# Side-chain replacements in a nanobody against a DUF2188 domain-containing protein

The target was a DUF2188 domain-containing protein from Actinomycetes.

Target sequence: MAWSWRYEGVDGQPVDGPAETFSSQADAESWIGQAWRELGAGGVAQVTLVEDDRVDYTMSLLPAE

Starting nanobody, numbered sequentially along the chain: QVQLVESGGGLVQAGGSLRLSCAASGFIYWIFLMGWYRQAPGKQRELVAAITYAGGIAYADFVKGRFTISRGNAKNTVYLQMNSLSVEDTAVYYCATLIIDPRRKEAYWYWGQGTQVTVSS

Co-folded model of the target and the binder:
């Protein structure tokens, strides 16, 4: 029952990032909503929300155009 | 089909104010983020301001307290109050949304058509 984020750079390679865990999906989502700019500055292009081993969703922090 | 309807752009003197509005409609699961990006001629599109469904707010450094992003009561509407405008703020401003589709386990970016903001000296 721990929520966390996985981080990937451009081309889908894993990138190191904060090892935060959350007790709820809402807390994880509130956190990423404040952290995404700093994550992007550190090379994170994509984040994946997971609950323990289960992937919930993936989102790109870089808007396509 | 998601649609974004923008309004509020135009011509204004330096030091003036404008308020941009954007409403999202159509088939929408969950709006994670709404915001504004801008693009001036010869430059890359850049974030101006964004707000997440949980109320997290980000501003680009160049905003420096001059702009305020907010959401409407229905949370499908976003506003950008732009004060103390300068010539450097001249650009096309785009409403953008990041919408999560839980059935596909992905999120997608959607864009408005853009509204021109021109600041004269």
């Amino acid at each position: 029952m721990a929520w966390s984020w996985r981080y990937e750079g451009v081309d889908g390679q894993p990138v190191d990032g904060p090892a935060e865990t959350f007790s709820s999906q809402a807390d994880a989502e509130s956190w990423i909503g404040q952290a995404w700019r700093e994550l992007g500055a550190g090379g994170v292009a994509q984040v994946t929300l997971v609950e323990d081993d289960r992937v919930d969703y993936t989102m790109s922090l870089l808007p396509a155009e | 089909q998601v649609q974004l309807v923008e309004s509020g752009g135009g011509l204004v003197q330096a030091g003036g104010s404008l308020r941009l509005s954007c409403a999202a409609s159509g088939f929408i699961y969950w709006i994670f983020l709404m915001g504004w990006y801008r693009q001036a001629p010869g430059k890359q599109r850049e974030l101006v301001a964004a707000i997440t469904y949980a109320g997290g707010i980000a501003y680009a450094d160049f905003v420096k307290g001059r702009f305020t992003i907010s959401r409407g009561n229905a949370k499908n509407t976003v506003y950008l109050q732009m004060n103390s405008l300068s010539v450097e703020d001249t650009a096309v401003y785009y409403c953008a949304t990041l919408i999560i589709d839980p059935r596909r386990k992905e999120a997608y970016w959607y864009w408005g058509q853009g509204t021109q903001v021109t600041v004269s000296s």

All structures and effects here are computational: a prediction, not an assay, decided each outcome.

## Trial 1: I100P

Ile100, in the nanobody's CDR3 loop, lay against target Tyr57 and was replaced by proline. Predicted affinity improved, and I100P entered the baseline, the best design so far. Pro100 kept the same contact. Because proline restricts backbone rotation, the gain may have come from a steadier loop.

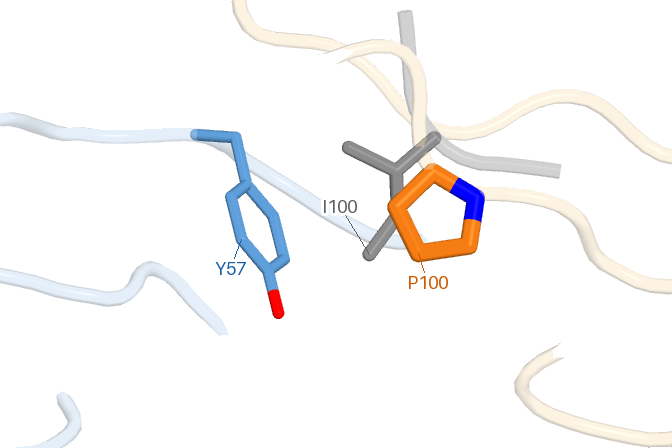
I100P beside target Tyr57, with the old side chain in gray, the new one in orange and the target in blue. Throughout, dashed lines are the polar contacts of just the one model drawn; the text goes by what most predictions agree on, which may be fewer bonds.

## Trial 2: F32L and K105E

Phe32 in CDR1 rested on target Ile32, Gly33 and Met59, while Lys105 in CDR3 touched target Asp56 and shared a backbone hydrogen bond with target Thr58. With F32L and K105E, affinity was expected to fall sharply, and the baseline stood. The variant could not be placed reliably on the target. Leucine may have underfilled the ring's space, or glutamate may have been repelled by Asp56.

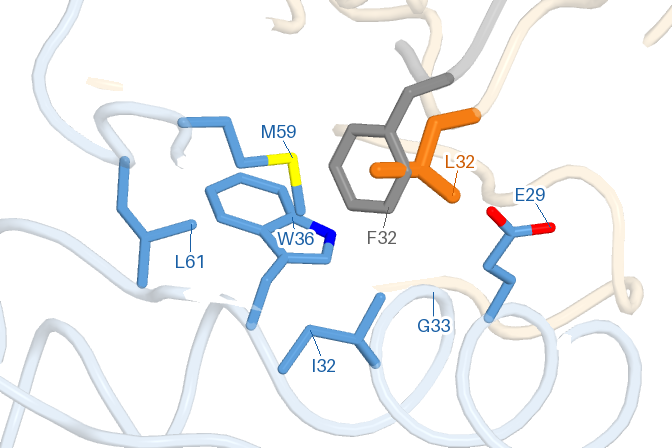
F32L with target Glu29, Ile32, Gly33, Trp36, Met59 and Leu61.

## Trial 3: F32Y and P100L

F32Y added a hydroxyl to the ring lying on target Ile32, Gly33 and Met59, and P100L replaced the proline beside target Tyr57. The computed effect on binding was strongly unfavorable, so neither was kept. No dependable arrangement of the complex emerged. Burying a hydroxyl against a nonpolar patch could have been costly, although losing the proline may also have mattered.

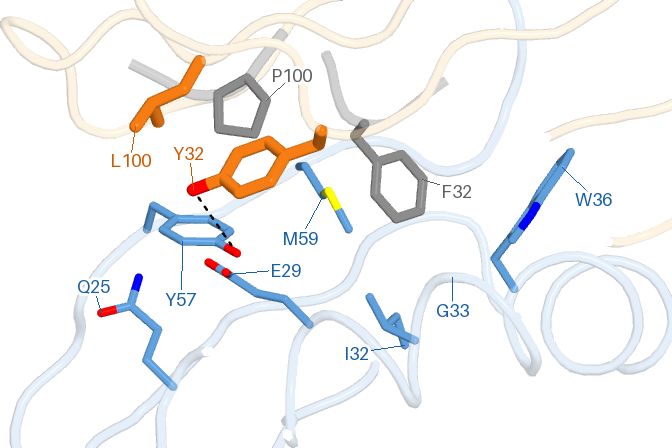
F32Y and P100L with target residues including Ile32, Gly33, Tyr57 and Met59.

## Trial 4: A54G and P102R

Ala54 in CDR2 touched target Ser30 and hydrogen-bonded through its backbone to target Gln34, whereas Pro102 in CDR3 had no consistent partner. The A54G and P102R variant won on predicted affinity by a wide margin and became the baseline.

Arg102 formed a salt bridge with target Asp56 and leaned on target Tyr57. Gly54 kept the backbone bond, while binder Tyr53 picked up Ser30 and binder Ala58 left target Trp36. A polar partner for Asp56 was a plausible source of the gain, but glycine could also have helped CDR2 settle.

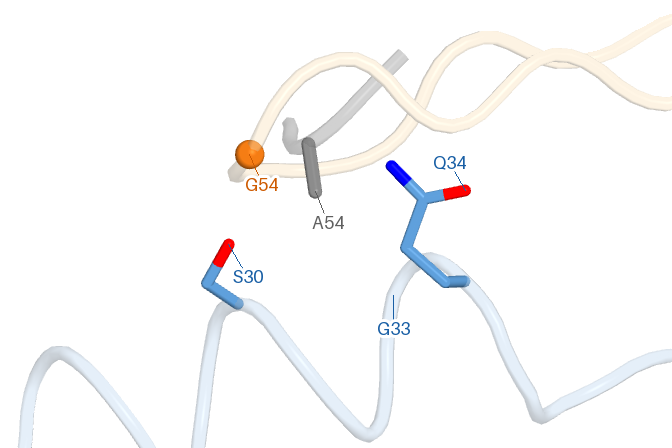
A54G with target Ser30, Gly33 and Gln34.

## Trial 5: W109V

Trp109 in CDR3 hydrogen-bonded to the backbone of target Ser60 and covered target loop residues Leu61, Leu62 and Pro63. Modelled affinity for W109V was severely compromised, and tryptophan stayed. The bound position became uncertain, probably because valine could neither span the loop nor donate a side-chain hydrogen bond.

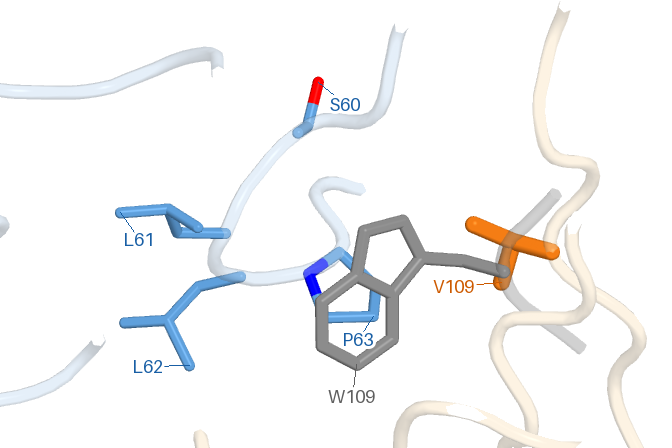
W109V with target Ser60, Leu61, Leu62 and Pro63.

## Trial 6: E106I

Glu106 in CDR3 only grazed target Tyr57 and Thr58. With E106I, affinity was expected to stay about the same, and the baseline was unchanged. Isoleucine brushed the same residues just as lightly, suggesting that the interface depended little on the charge here.

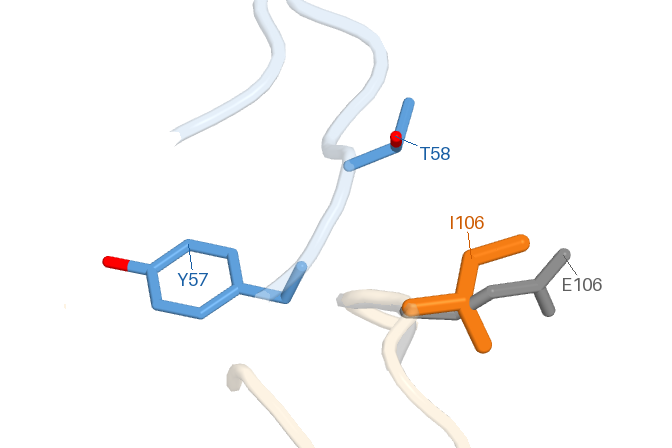
E106I with target Tyr57 and Thr58.

## Trial 7: G55F and A107L

Gly55 in CDR2 scarcely reached target Gln34. Ala107 in CDR3 paired its backbone with that of target Thr58 and touched target Met59. The predicted effect of G55F with A107L on binding was unfavorable, and both were dropped.

Phe55 remained peripheral. Leu107 kept alanine's contacts and, along with binder Trp30, reached target Tyr57. However, binder Pro100 lost that tyrosine, Arg102 its salt bridge and Gly54 its hydrogen bond. Added bulk at either site may have displaced neighboring interactions.

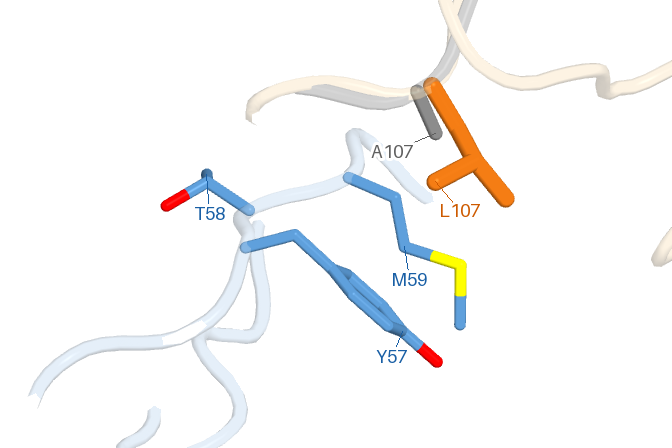
A107L with target Tyr57, Thr58 and Met59.

## Trial 8: T52L and R102L

Thr52 in CDR2 sat against Gly33 and Trp36 of the target helix and hydrogen-bonded to the Gly33 backbone. Binder Arg102 engaged target Asp56 and Tyr57. Against the baseline, the T52L and R102L variant lost heavily on predicted affinity and was set aside.

Leu52 preserved the packing but not the hydrogen bond, and Leu102 found no lasting partner. The lost polar interactions probably outweighed new contacts from binder Ala58 to target Trp36 and from the backbone of binder Tyr59 to target Arg37.

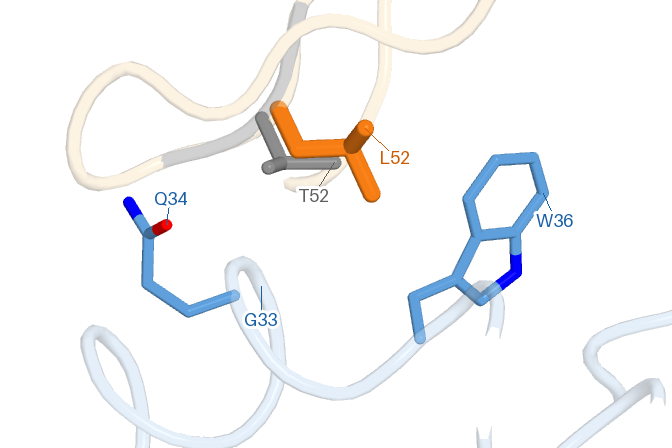
T52L with target Gly33, Gln34 and Trp36.

## Trial 9: W30R and Y53S

Trp30 in CDR1 and Tyr53 in CDR2 both lay against target Glu29, and the tyrosine also met target Ser30. Computed affinity for W30R with Y53S was essentially unaltered, so the baseline remained.

Arg30 formed a salt bridge with Glu29. Ser53 still touched that glutamate but no longer Ser30, and binder Gly54 lost its bond to target Gln34. The gains and losses may have cancelled.

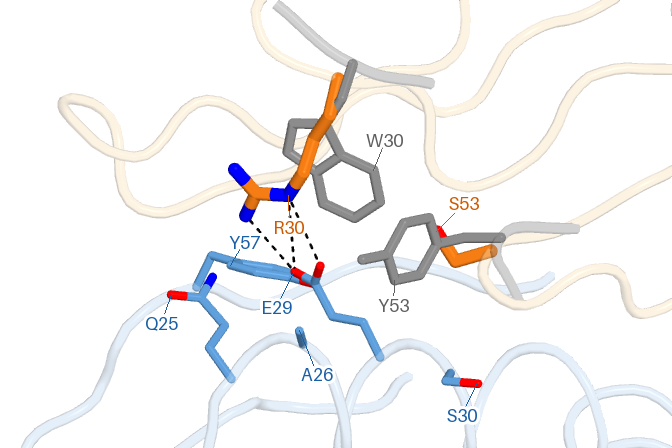
Y53S and W30R with target Gln25, Ala26, Glu29, Ser30 and Tyr57.

## Trial 10: W30N and L98W

Binder Trp30 contacted target Glu29, and Leu98 in CDR3 rested on target Met59. With W30N and L98W, affinity was expected to drop steeply, and neither was retained. The prediction gave no trustworthy binding geometry. Tryptophan may have been too large beside Met59, though the loss of aromatic surface at binder position 30 could have contributed.

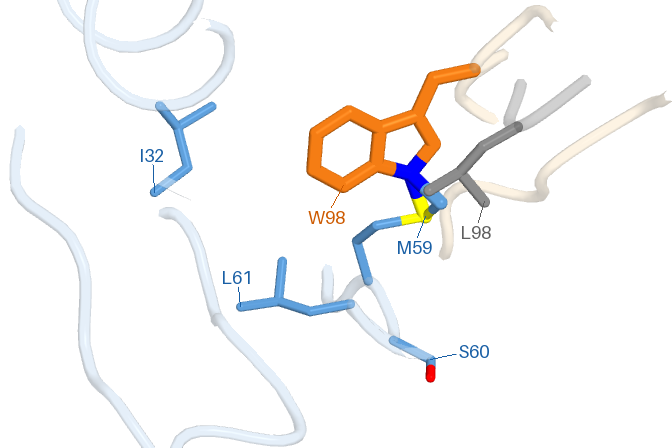
L98W with target Ile32, Met59, Ser60 and Leu61.

## Trial 11: A107Q

A107Q lengthened the binder residue that touched target Met59 and shared a backbone hydrogen bond with target Thr58. Its modelled effect on binding was highly unfavorable, and alanine was kept.

Gln107 held no stable contact, binder Lys105 lost target Asp56 and Thr58, and framework Leu47 left target Arg37. New contacts from binder Trp30, Phe32 and Tyr108 did not compensate. The longer, polar side chain apparently disrupted the pairing of CDR3 with the target strand.

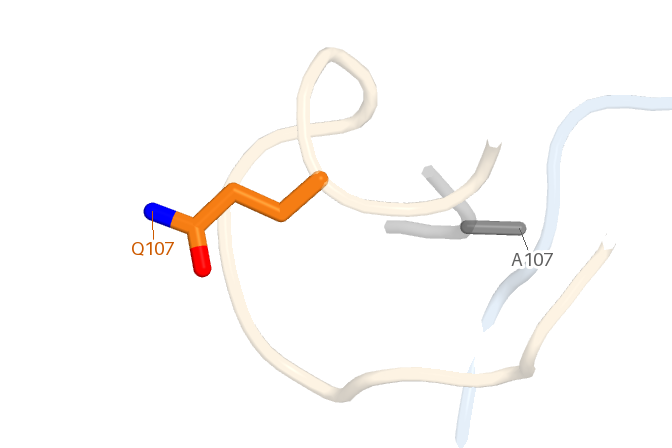
A107Q, with the old binder laid onto the new pose and no target residue near enough to draw.

## Trial 12: G56A and R102N

Gly56 in CDR2 skimmed target Gly33 and Gln34, while binder Arg102 bridged to target Asp56 and lay on Tyr57. The G56A and R102N variant lost to the baseline on predicted affinity and was not adopted.

Ala56 made only glancing contact with the target helix, as did Asn102 with target Gln25, Asp56 and Tyr57. Binder Phe32 gained target Trp36, and binder Leu47 lost target Arg37. The added methyl may have shifted the nanobody, or Asp56 may have lacked a firm polar partner in this combination.

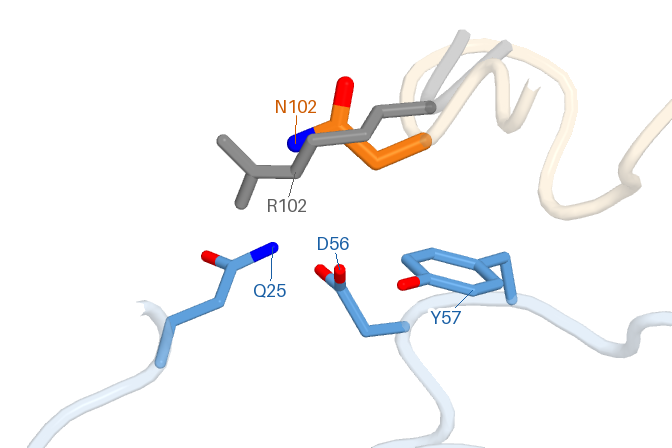
R102N with target Gln25, Asp56 and Tyr57.

## Trial 13: L33D

Leu33 in CDR1 pressed against target Trp36. Predicted affinity for L33D was greatly compromised, so leucine stayed. No convincing complex was obtained. Aspartate probably removed a hydrophobic contact while placing a charge where water could not easily reach it.

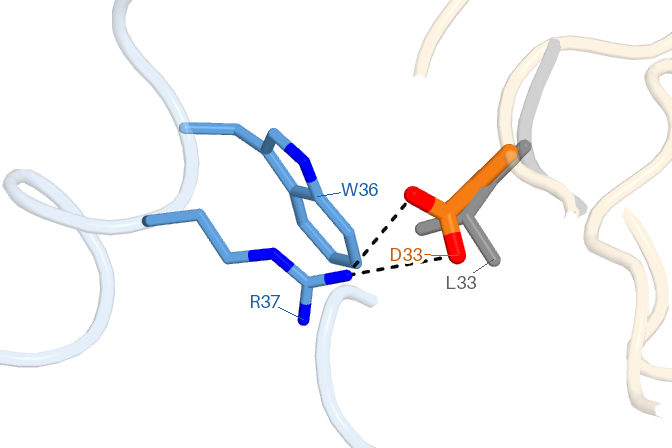
L33D with target Trp36 and Arg37.

## Trial 14: W109Q

Binder Trp109 lay across target Leu61 to Pro63 and bonded to the backbone of target Ser60. With W109Q, a large decrease in affinity was expected, and the baseline held. The nanobody's placement was unresolved. Glutamine can donate a hydrogen bond, so the result suggested that a donor without the broad ring was insufficient.

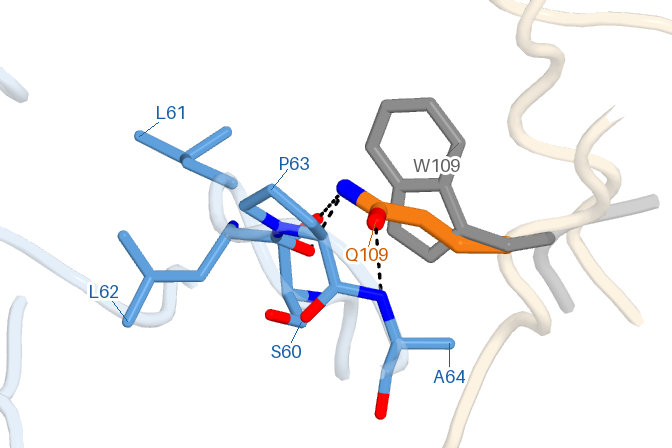
W109Q with target Ser60 through Ala64.

## Trial 15: L98F and R102K

L98F enlarged the binder side chain on target Met59, and R102K exchanged the arginine at target Asp56 and Tyr57 for another cation. The computed effect on binding was very unfavorable, and both were discarded. No contacts could be assigned with confidence. Since lysine preserved the charge, crowding by phenylalanine seemed the likelier cause, although the two were not separated.

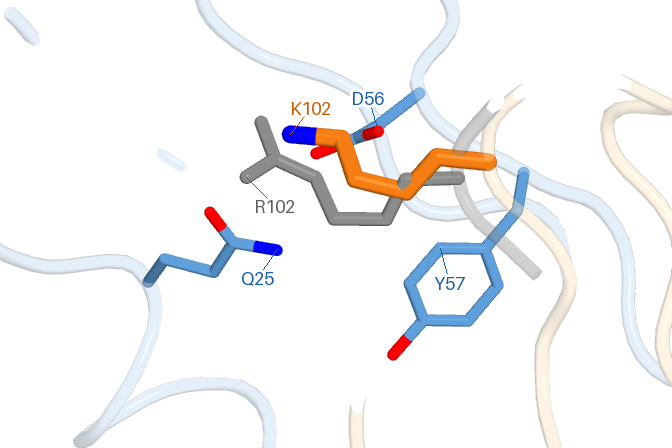
R102K with target Gln25, Asp56 and Tyr57.

## Trial 16: G56H and W109F

Binder Gly56 lay at the fringe of target Gly33 and Gln34, and binder Trp109 engaged target Ser60 through Pro63. The G56H and W109F variant trailed far behind on predicted affinity, leaving the baseline in place. It had no well-defined bound orientation. Phenylalanine lacks the indole's size and hydrogen-bond donor, and histidine may have crowded the target helix; either could explain the loss.

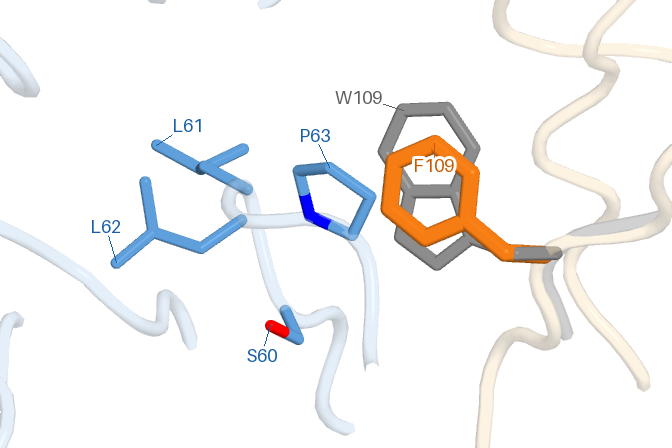
W109F with target Ser60, Leu61, Leu62 and Pro63.

## Trial 17: L98Y and K105N

Binder Leu98 touched target Met59, while binder Lys105 met target Asp56 and the Thr58 backbone. Modelled affinity for L98Y with K105N was badly compromised, and neither was carried forward.

Tyr98 kept Met59 and hydrogen-bonded to the backbone of target Ser60, but binder Trp109 lost its own bond there. Asn105 retained only the backbone pairing. Framework Tyr37 and Leu47 lost target Pro63 and Arg37, respectively, although contacts appeared at target Gln25 and Trp36. The ring at position 98 may have unsettled the interface, and removing a positive charge near Asp56 may have added to the cost.

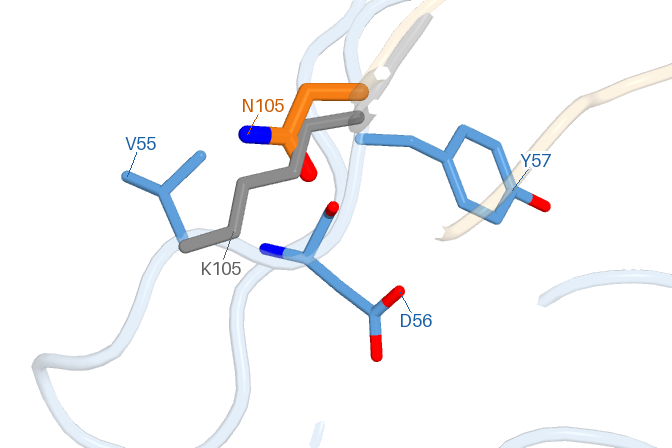
K105N with target Val55, Asp56 and Tyr57.

## Trial 18: E106G and W109E

Binder Glu106 lightly touched target Tyr57 and Thr58, whereas binder Trp109 covered target Ser60 through Pro63. With E106G and W109E, affinity was expected to decline greatly, and the baseline stood. No reliable docking was found. Glutamate was probably a poor match for the nonpolar loop, and glycine may also have loosened CDR3.

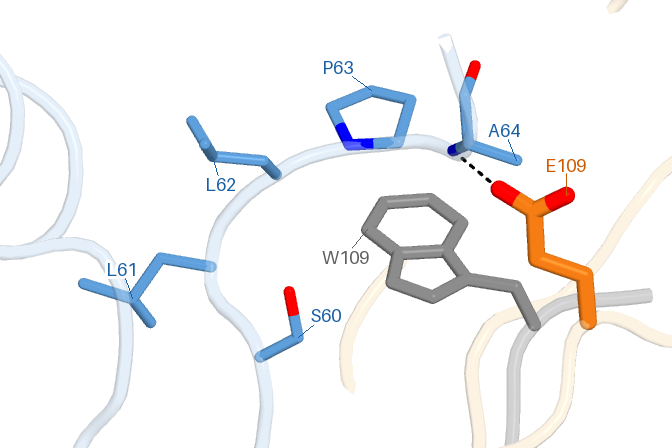
W109E with target Ser60 through Ala64.

## Trial 19: R102N and E106L

Binder Arg102 formed its salt bridge with target Asp56 and rested on Tyr57, and binder Glu106 grazed target Tyr57 and Thr58. The predicted effect of R102N with E106L on binding was favorable, and both entered the baseline.

Asn102 hydrogen-bonded to Asp56, so the salt bridge was evidently dispensable, while Leu106 remained marginal. The contacts did not explain the gain. R102N had fared worse alongside G56A, and E106I alone had been neutral, so neither replacement could be credited separately.

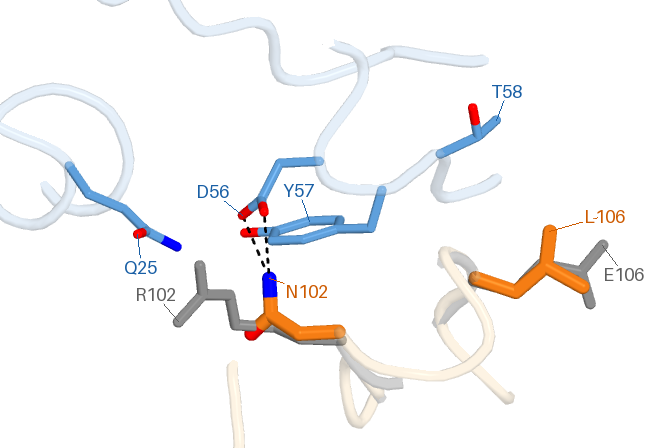
R102N and E106L with target Gln25, Asp56, Tyr57 and Thr58.

## What the target wants from a binder

The best design carried I100P, A54G, P102N and E106L relative to the start. It was predicted to bind far better, with a confidently modelled interface.

Final sequence: QVQLVESGGGLVQAGGSLRLSCAASGFIYWIFLMGWYRQAPGKQRELVAAITYGGGIAYADFVKGRFTISRGNAKNTVYLQMNSLSVEDTAVYYCATLIPDNRRKLAYWYWGQGTQVTVSS

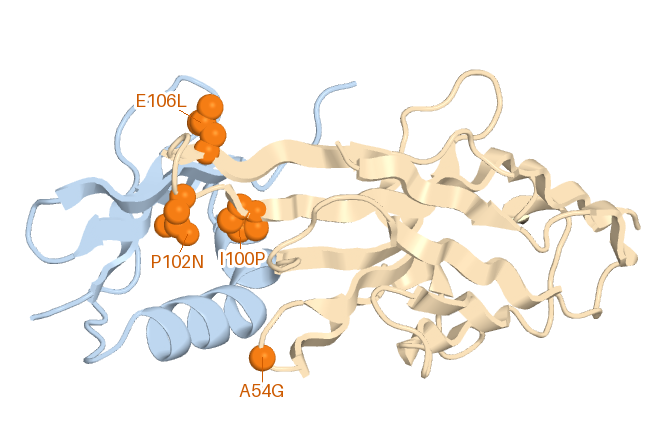
The final complex, with the target in pale blue, the binder in pale orange and side chains that differ from the start as orange spheres.

The predictions favored a nonpolar core, most clearly binder Trp109 across target Ser60 to Pro63 and binder Leu33 against target Trp36. Paired replacements also pointed to binder Phe32 and Leu98 around target Met59, and to binder Thr52 for its hydrogen bond to the helix. Framework Tyr37, Leu47 and Trp111 made contacts but were never varied.

Along the target strand, the predictions favored backbone pairing of binder Lys105 and a small Ala107 with target Thr58, proline at binder position 100 beside target Tyr57, and a polar partner for target Asp56 at position 102. Arginine or asparagine could fill that role, depending on the accompanying replacements. Binder position 106 accepted aliphatic side chains, and positions 30 and 53 tolerated arginine and serine together.

The predictions argued against replacing binder Trp109, putting an acid at position 33 or enlarging position 107. Aromatic rings at binder position 98 and side chains on Gly55 or Gly56 also appeared only in poorer variants, though always with a second replacement. New contacts were no guarantee of better predicted binding when established ones were lost elsewhere.